# Side-chain preferences of a minibinder against a Brevibacterium ESAT-6-like protein

A tryptophan stands out among the leucines and valines on one helical face of the target, an ESAT-6-like protein from Brevibacterium. Variants of an 85-residue minibinder were compared against this face. All structures and binding outcomes described here were computed, and none was measured.

Target sequence: MAVIQVDAQEIEATVTRTRESCTVLHNEAASLMSHLRSLENSWRGGAAESFQQLAGEWEVVQRQVQESIESIRDALSAAGVQYSEVEEANRKRFSR

Starting binder sequence: MSERERLARVLVFLFRAASRFADRGGGDRAYALAIKVISVAIKSIEAIIAAGPDDPKVPDYRAALREMRRDRRRFRRLLRRVRAA

This is the structural model for those sequences.
């Protein structure tokens, strides 16, 4: 196991980028759901029916997004990413 | 801006966010998630086109579909490589 030290640093960087990307994806999915709900009463006829079906599909996708993000986080933790929230808080204090 | 155009812009942004997430995370689960998001985004843009086929924005929506389908093919290939390794 010749690269354990290098792997740990790369895992920490990956966790940080993954957390950032997860936050962006979560916020955009929430924004989409909010937008679809606000438009629900504005569609008429066949378009209304089609977008009702799509809203249901997006709800399923949103659930799968949440589950997949949590699985990715769990897999990173299992791979030895033990970077604690305490260490992240200390980093923010020192990065003024 | 019409309601359909507004929704299409959100869908394009979400598609790009999912693609970026998959490119940064890498691996089987990130690729699978991006494929699912992009697939429903494709269906949503197709529904927008069907609701207004004479909309002057339809060429823009079809261009977005080409990008989404290209990325979905790319992530499907990446997913196959990860699962074969």
């Amino acid at each position: 196991m010749a690269v354990i030290q290098v792997d740990a640093q790369e895992i920490e960087a990956t966790v940080t980028r993954t957390r950032e990307s997860c936050t962006v994806l979560h916020n955009e999915a929430a924004s989409l759901m909010s937008h679809l709900r606000s438009l629900e009463n504005s569609w008429r006829g066949g378009a209304a029916e089609s977008f009702q079906q799509l809203a249901g599909e997006w709800e399923v996708v949103q659930r799968q997004v949440q589950e997949s993000i949590e699985s990715i986080r769990d897999a990173l933790s299992a791979a030895g990413v033990q970077y604690s929230e305490v260490e992240e808080a200390n980093r923010k204090r020192f990065s003024r | 801006m019409s309601e359909r155009e507004r929704l299409a812009r959100v869908l394009v942004f979400l598609f790009r966010a999912a693609s970026r997430f998959a490119d940064r995370g890498g691996g089987d689960r990130a690729y699978a998630l991006a494929i699912k998001v992009i697939s429903v985004a494709i269906k949503s843009i197709e529904a927008i086109i069907a609701a207004g086929p004479d909309d002057p924005k339809v060429p823009d929506y079809r261009a977005a579909l080409r990008e989404m389908r290209r990325d979905r093919r790319r992530f499907r290939r990446l997913l196959r490589r990860v699962r074969a390794a």

In the starting model, the binder's first two helices both lay against that tryptophan, target W58. Each candidate was compared with the parent sequence, meaning the best design up to that point, and its swaps were carried forward only if it was a better predicted binder.

1. The swap V10E replaced a valine on the binder's first helix that rested against target L32 and H35. It was predicted to impair binding. No reliable pose emerged, but a carboxylate is probably a poor neighbour for the nonpolar side chain of L32.

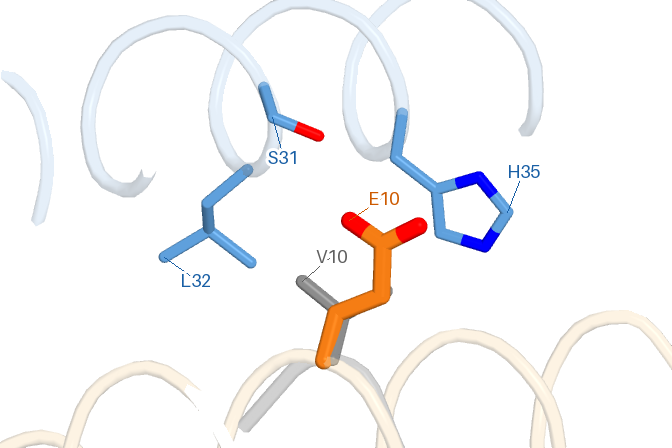
V10E is laid onto the parent's pose beside target S31, L32 and H35, with the old side chain gray, the new one orange and target residues blue. Dashes in these pictures mark polar contacts in a single prediction; some don't hold up in repeat predictions, and the text doesn't count them.

2. On the second helix, S44W replaced a serine that was hydrogen-bonded to target W58. This candidate was a far poorer predicted binder and could not be placed with confidence. The double ring of tryptophan may have been too large for the space available.

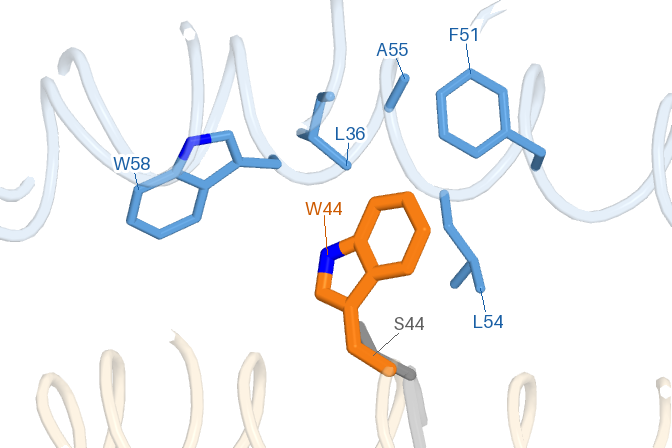
S44W is shown with target L36, F51, L54, A55 and W58.

3. K36H+I48Y altered two second-helix residues, a lysine lying against target Q64 and an isoleucine against target F51. Together the swaps were predicted to impair binding. With no dependable pose and neither swap tested alone, the loss could not be assigned to either.

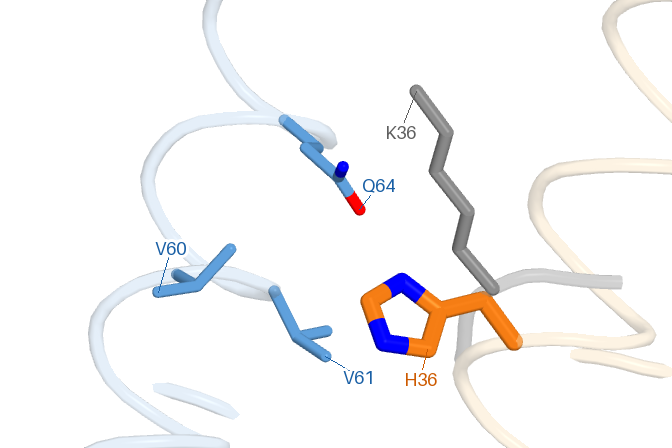
K36H is shown beside target V60, V61 and Q64.

4. A17R put arginine in place of a first-helix alanine that only grazed target V24. The result was a poorer predicted binder. Its placement was uncertain, though a long, charged side chain may have crowded a spot that accommodated a methyl group.

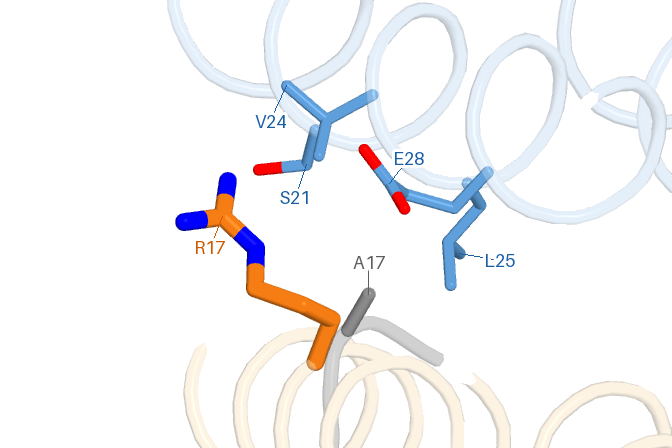
A17R appears with target S21, V24, L25 and E28.

5. R29E reversed the charge of a second-helix arginine that leaned on target I72. The swap was predicted to impair binding, and no trustworthy pose was obtained. This parent may have relied on the contact made by arginine's long side chain.

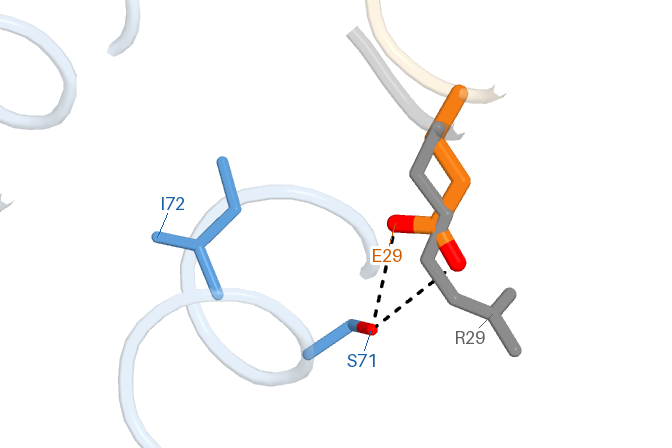
R29E is drawn next to target S71 and I72.

6. V40I added a carbon to a second-helix valine seated against target W58 and V61. The candidate was a poorer predicted binder. Its contacts could not be established, but the cost of so small an addition suggested a close fit beside the tryptophan.

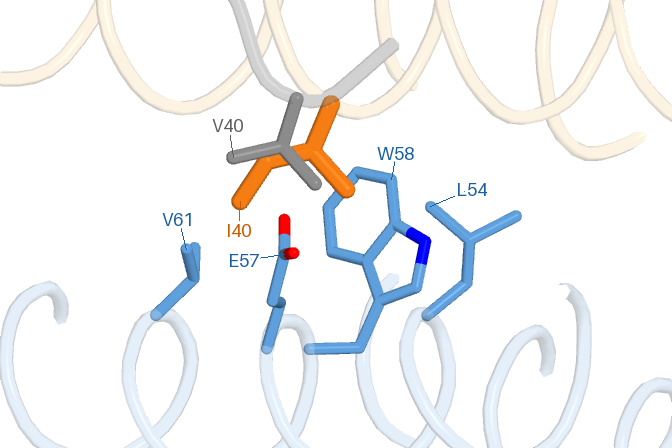
V40I is shown among target L54, E57, W58 and V61.

7. S44I exchanged the binder serine that hydrogen-bonded to target W58 for isoleucine. This was predicted to impair binding severely, and the complex had no well-defined arrangement. Isoleucine, which branches close to the backbone, perhaps gave up the hydrogen bond without reaching enough nonpolar surface to compensate.

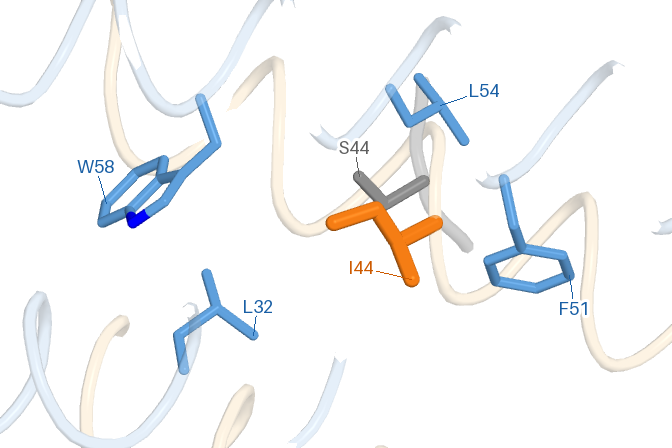
S44I appears with target L32, F51, L54 and W58.

8. Further along the second helix, A51I enlarged an alanine in marginal contact with target A47. A poorer predicted binder resulted. Extra bulk at this edge of the interface may have been obstructive, although there was no reliable model to show it.

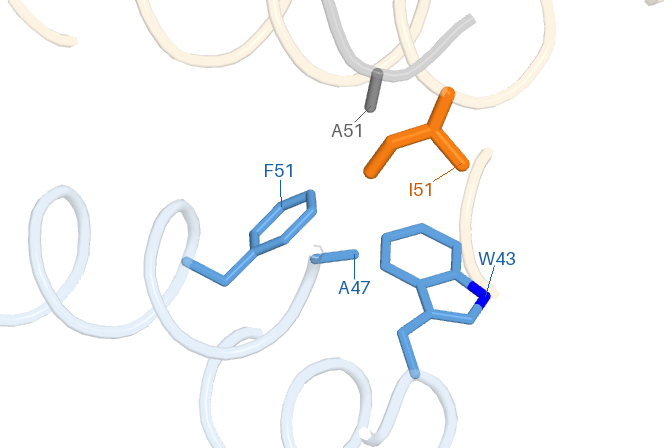
A51I is drawn with target W43, A47 and F51.

9. K43T replaced a second-helix lysine that formed a salt bridge with target E57. The candidate was a far poorer predicted binder, with no convincing pose. Threonine is short and uncharged, so loss of the ion pair was a likely cause, perhaps compounded by its weaker tendency to form helices.

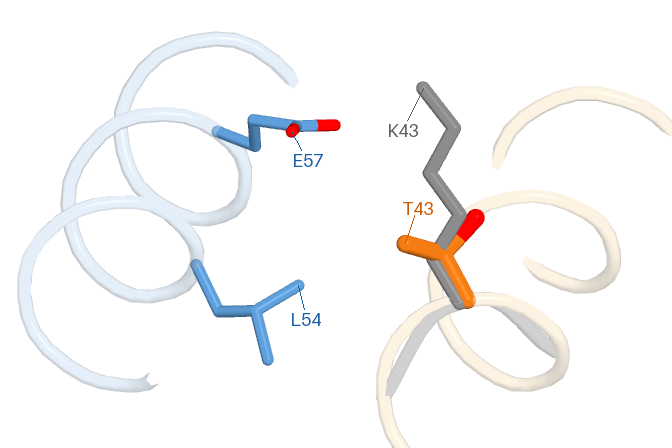
K43T is laid onto the parent's pose beside target L54 and E57.

10. V37Y introduced tyrosine where a second-helix valine met target W58. It was predicted to impair binding, leaving the starting design as the parent sequence. The new contacts were unresolved, but the ring plausibly needed more room than the valine had occupied.

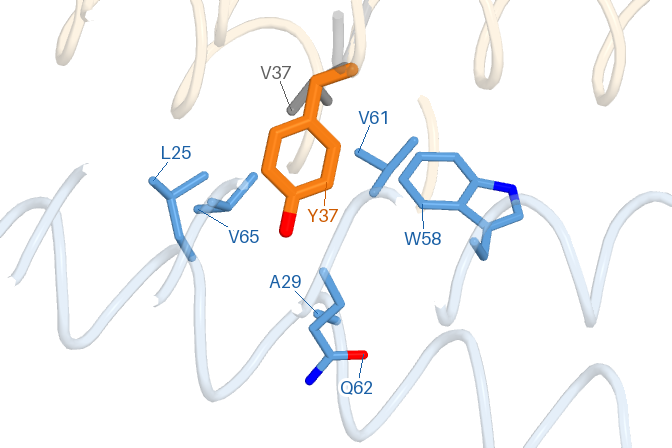
V37Y is shown with target L25, A29, W58, V61, Q62 and V65.

11. F13R+R24D changed two first-helix residues, a phenylalanine lying against target E28 and an arginine hydrogen-bonded to target S21. The pair was predicted to improve binding, and this candidate became the parent sequence. Binder R13 kept the contact with E28 and added a salt bridge to it. Binder D24 formed a salt bridge with target R17, a backbone hydrogen bond with target T18 and a hydrogen bond with S21, while binder A17 settled against target V24. Both swaps placed an opposite charge beside a charged target residue, which probably explained the gain, although their separate shares were unknown.

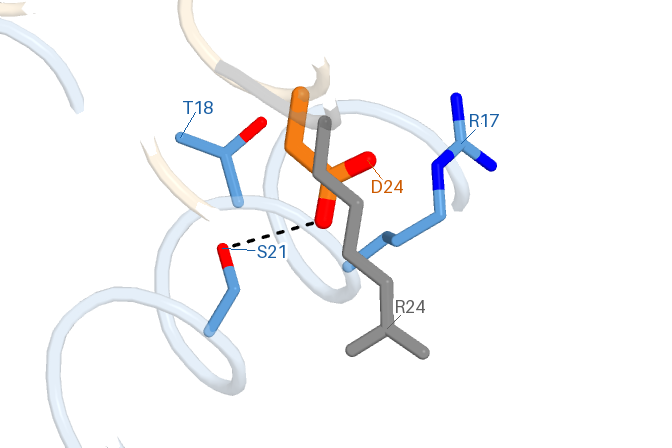
R24D is shown with target R17, T18 and S21.

12. L14Q replaced a first-helix leucine nestled among target E28, A29, L32 and W58. This candidate was a far poorer predicted binder and could not be positioned reliably. A polar amide would presumably shed its water in that largely nonpolar recess without finding adequate hydrogen-bond partners.

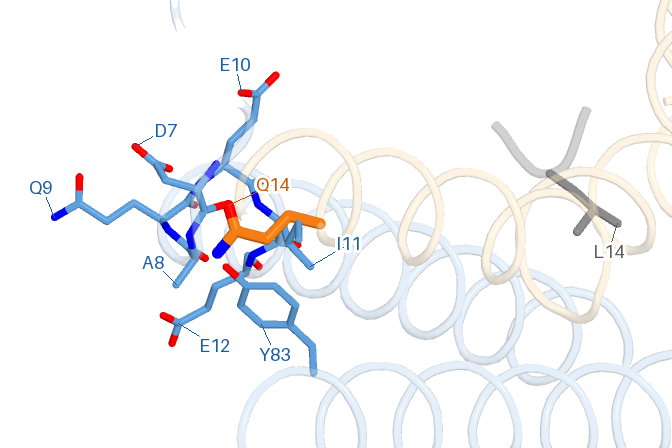
L14Q is laid onto the parent's pose, with target D7, A8, Q9, E10, I11, E12 and Y83 drawn.

13. S44F substituted phenylalanine for the binder serine hydrogen-bonded to target W58. It was predicted to improve binding greatly and was carried forward. The ring lay against target L36, F51 and L54, and binder K43 gained close contact with target L54 and E57. Binder L11 and A41 lost touch with W58, as did binder L7 with L36. A single flat ring apparently filled a hydrophobic hollow that suited neither the larger tryptophan nor the shorter, branched isoleucine, though those swaps had been made in an earlier parent.

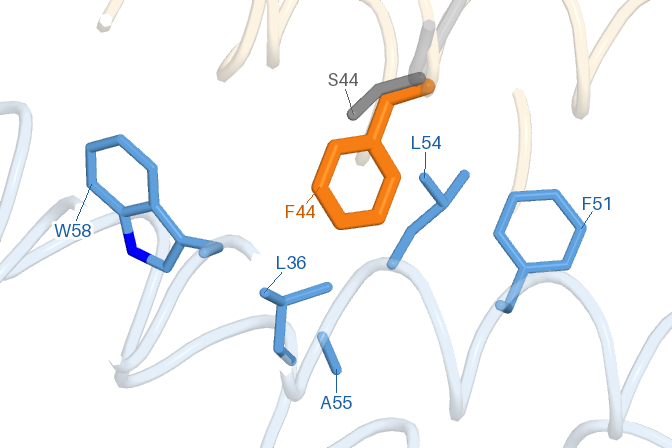
S44F appears among target L36, F51, L54, A55 and W58.

14. R29E was made in the new parent, where the binder arginine touched target I72 and hydrogen-bonded to target S71. Predicted binding was essentially unchanged, and the swap was not kept. Glutamate retained the I72 contact without the hydrogen bond. Since the same swap had been unfavorable earlier, the remodelled interface may have depended less on this position.

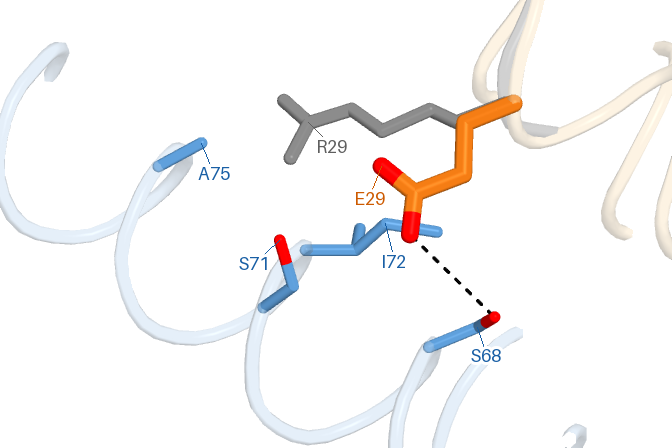
R29E is drawn with target S68, S71, I72 and A75.

15. Near the start of the first helix, E3S shortened a glutamate that lay against target L39 and hydrogen-bonded to target S42. The candidate was neither a better nor a poorer predicted binder. Serine lost the hydrogen bond and only brushed L39, suggesting that these peripheral contacts contributed little.

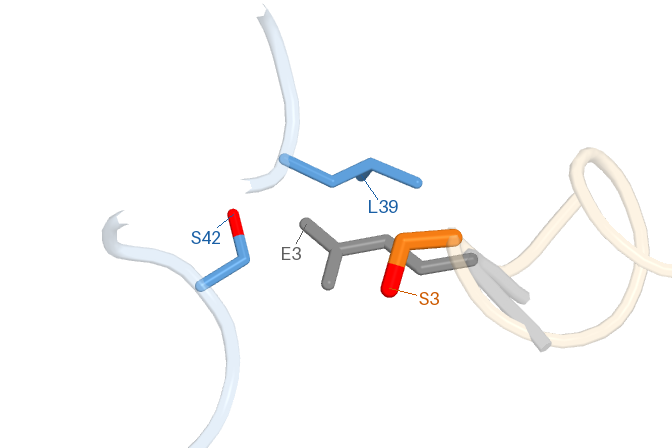
E3S is shown beside target L39 and S42.

16. D24E lengthened the binder aspartate that paired with target R17 and hydrogen-bonded to target T18 and S21. Predicted binding stayed about level, so aspartate remained. Glutamate preserved the salt bridge but lost both hydrogen bonds, implying that charge mattered more here than exact geometry.

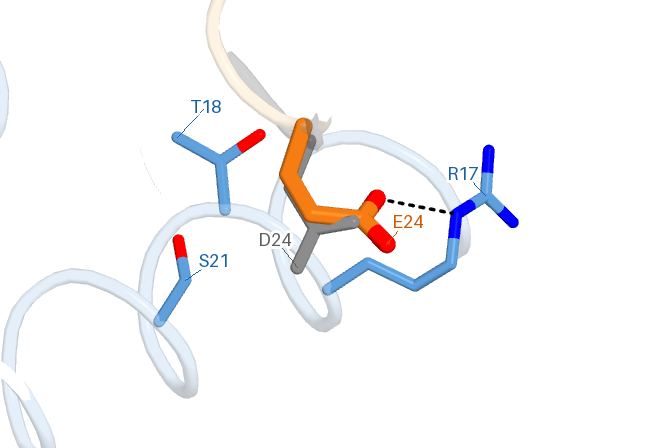
D24E appears with target R17, T18 and S21.

17. L33N replaced a second-helix leucine resting on target V65 and S68. It made little difference to predicted binding and was not retained. Asparagine still touched V65 and formed a hydrogen bond with S68, which may have offset the loss of hydrophobic surface at this partly polar spot.

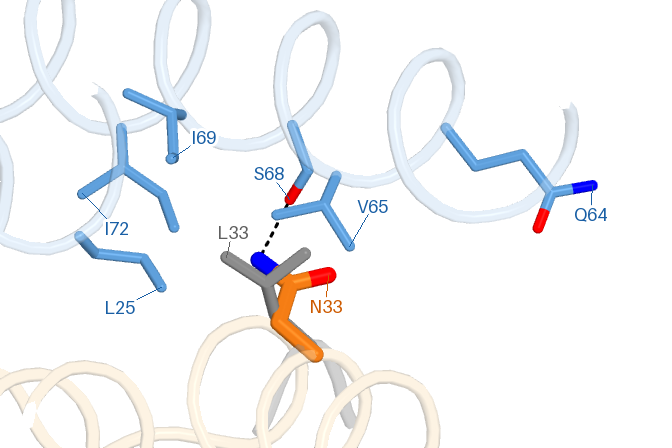
L33N is shown with target L25, Q64, V65, S68, I69 and I72.

18. R13L+F44I replaced the binder arginine paired with target E28 and the binder phenylalanine set among target L36, F51 and L54. The combination was predicted to impair binding. Binder L13 had no salt bridge and scarcely reached E28, while binder I44 kept only the L54 contact. Binder L7 regained contact with L36 but lost it with F51. Both the missing charge and the missing ring could have contributed, and this candidate did not separate them.

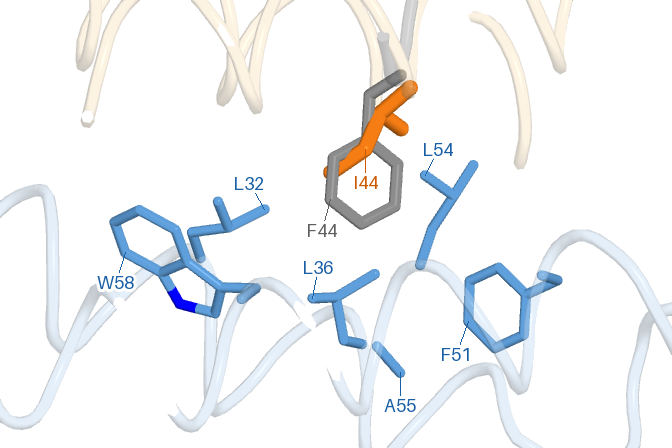
F44I is drawn among target L32, L36, F51, L54, A55 and W58.

19. At the end of the first helix, G25V added a side chain where glycine had made only glancing contact with target T18. The candidate was a better predicted binder, and the swap was kept. Valine reached target I72, and binder R20 gained a salt bridge with target E20, although some contacts lapsed, including that of binder R4 with target W43. Covering more nonpolar surface probably helped, and replacing a flexible glycine may also have steadied the helix.

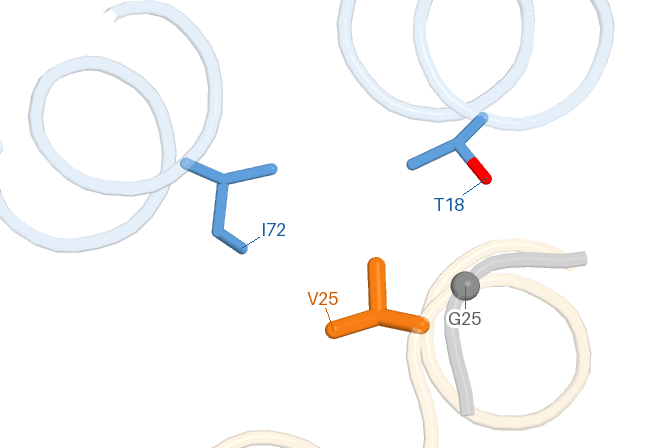
G25V is shown with target T18 and I72.

The best design overall carried F13R+R24D+G25V+S44F. It was a far better predicted binder than the starting design, and its interface was modelled with confidence.

Final binder sequence: MSERERLARVLVRLFRAASRFADDVGGDRAYALAIKVISVAIKFIEAIIAAGPDDPKVPDYRAALREMRRDRRRFRRLLRRVRAA

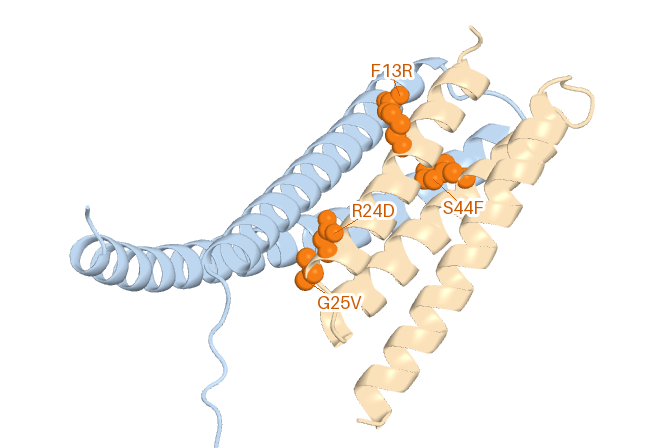
The final complex is shown with the target pale blue, the binder pale orange and the side chains that differ from the start as orange spheres.

The predictions favored a closely fitted hydrophobic centre on the binder. This meant leucine at position 14 and small valines at 37 and 40 against target W58, valine at 10 against target L32, and valine at 25 reaching target I72. The largest predicted gain came from phenylalanine at binder position 44, among target L36, F51 and L54.

Around that centre they favored complementary charges: lysine at binder position 43 for target E57 and, on evidence drawn mainly from paired swaps, arginine at 13 for target E28 and either acidic residue at 24 for target R17. Binder positions 3 and 33 tolerated the polar replacements tried, whereas 29 accepted glutamate only in a later parent. The binder changes to avoid, according to the predictions, were a charge at 10, a polar side chain at 14, loss of the lysine at 43, larger residues at 17, 37, 40 or 51, and tryptophan or isoleucine at 44.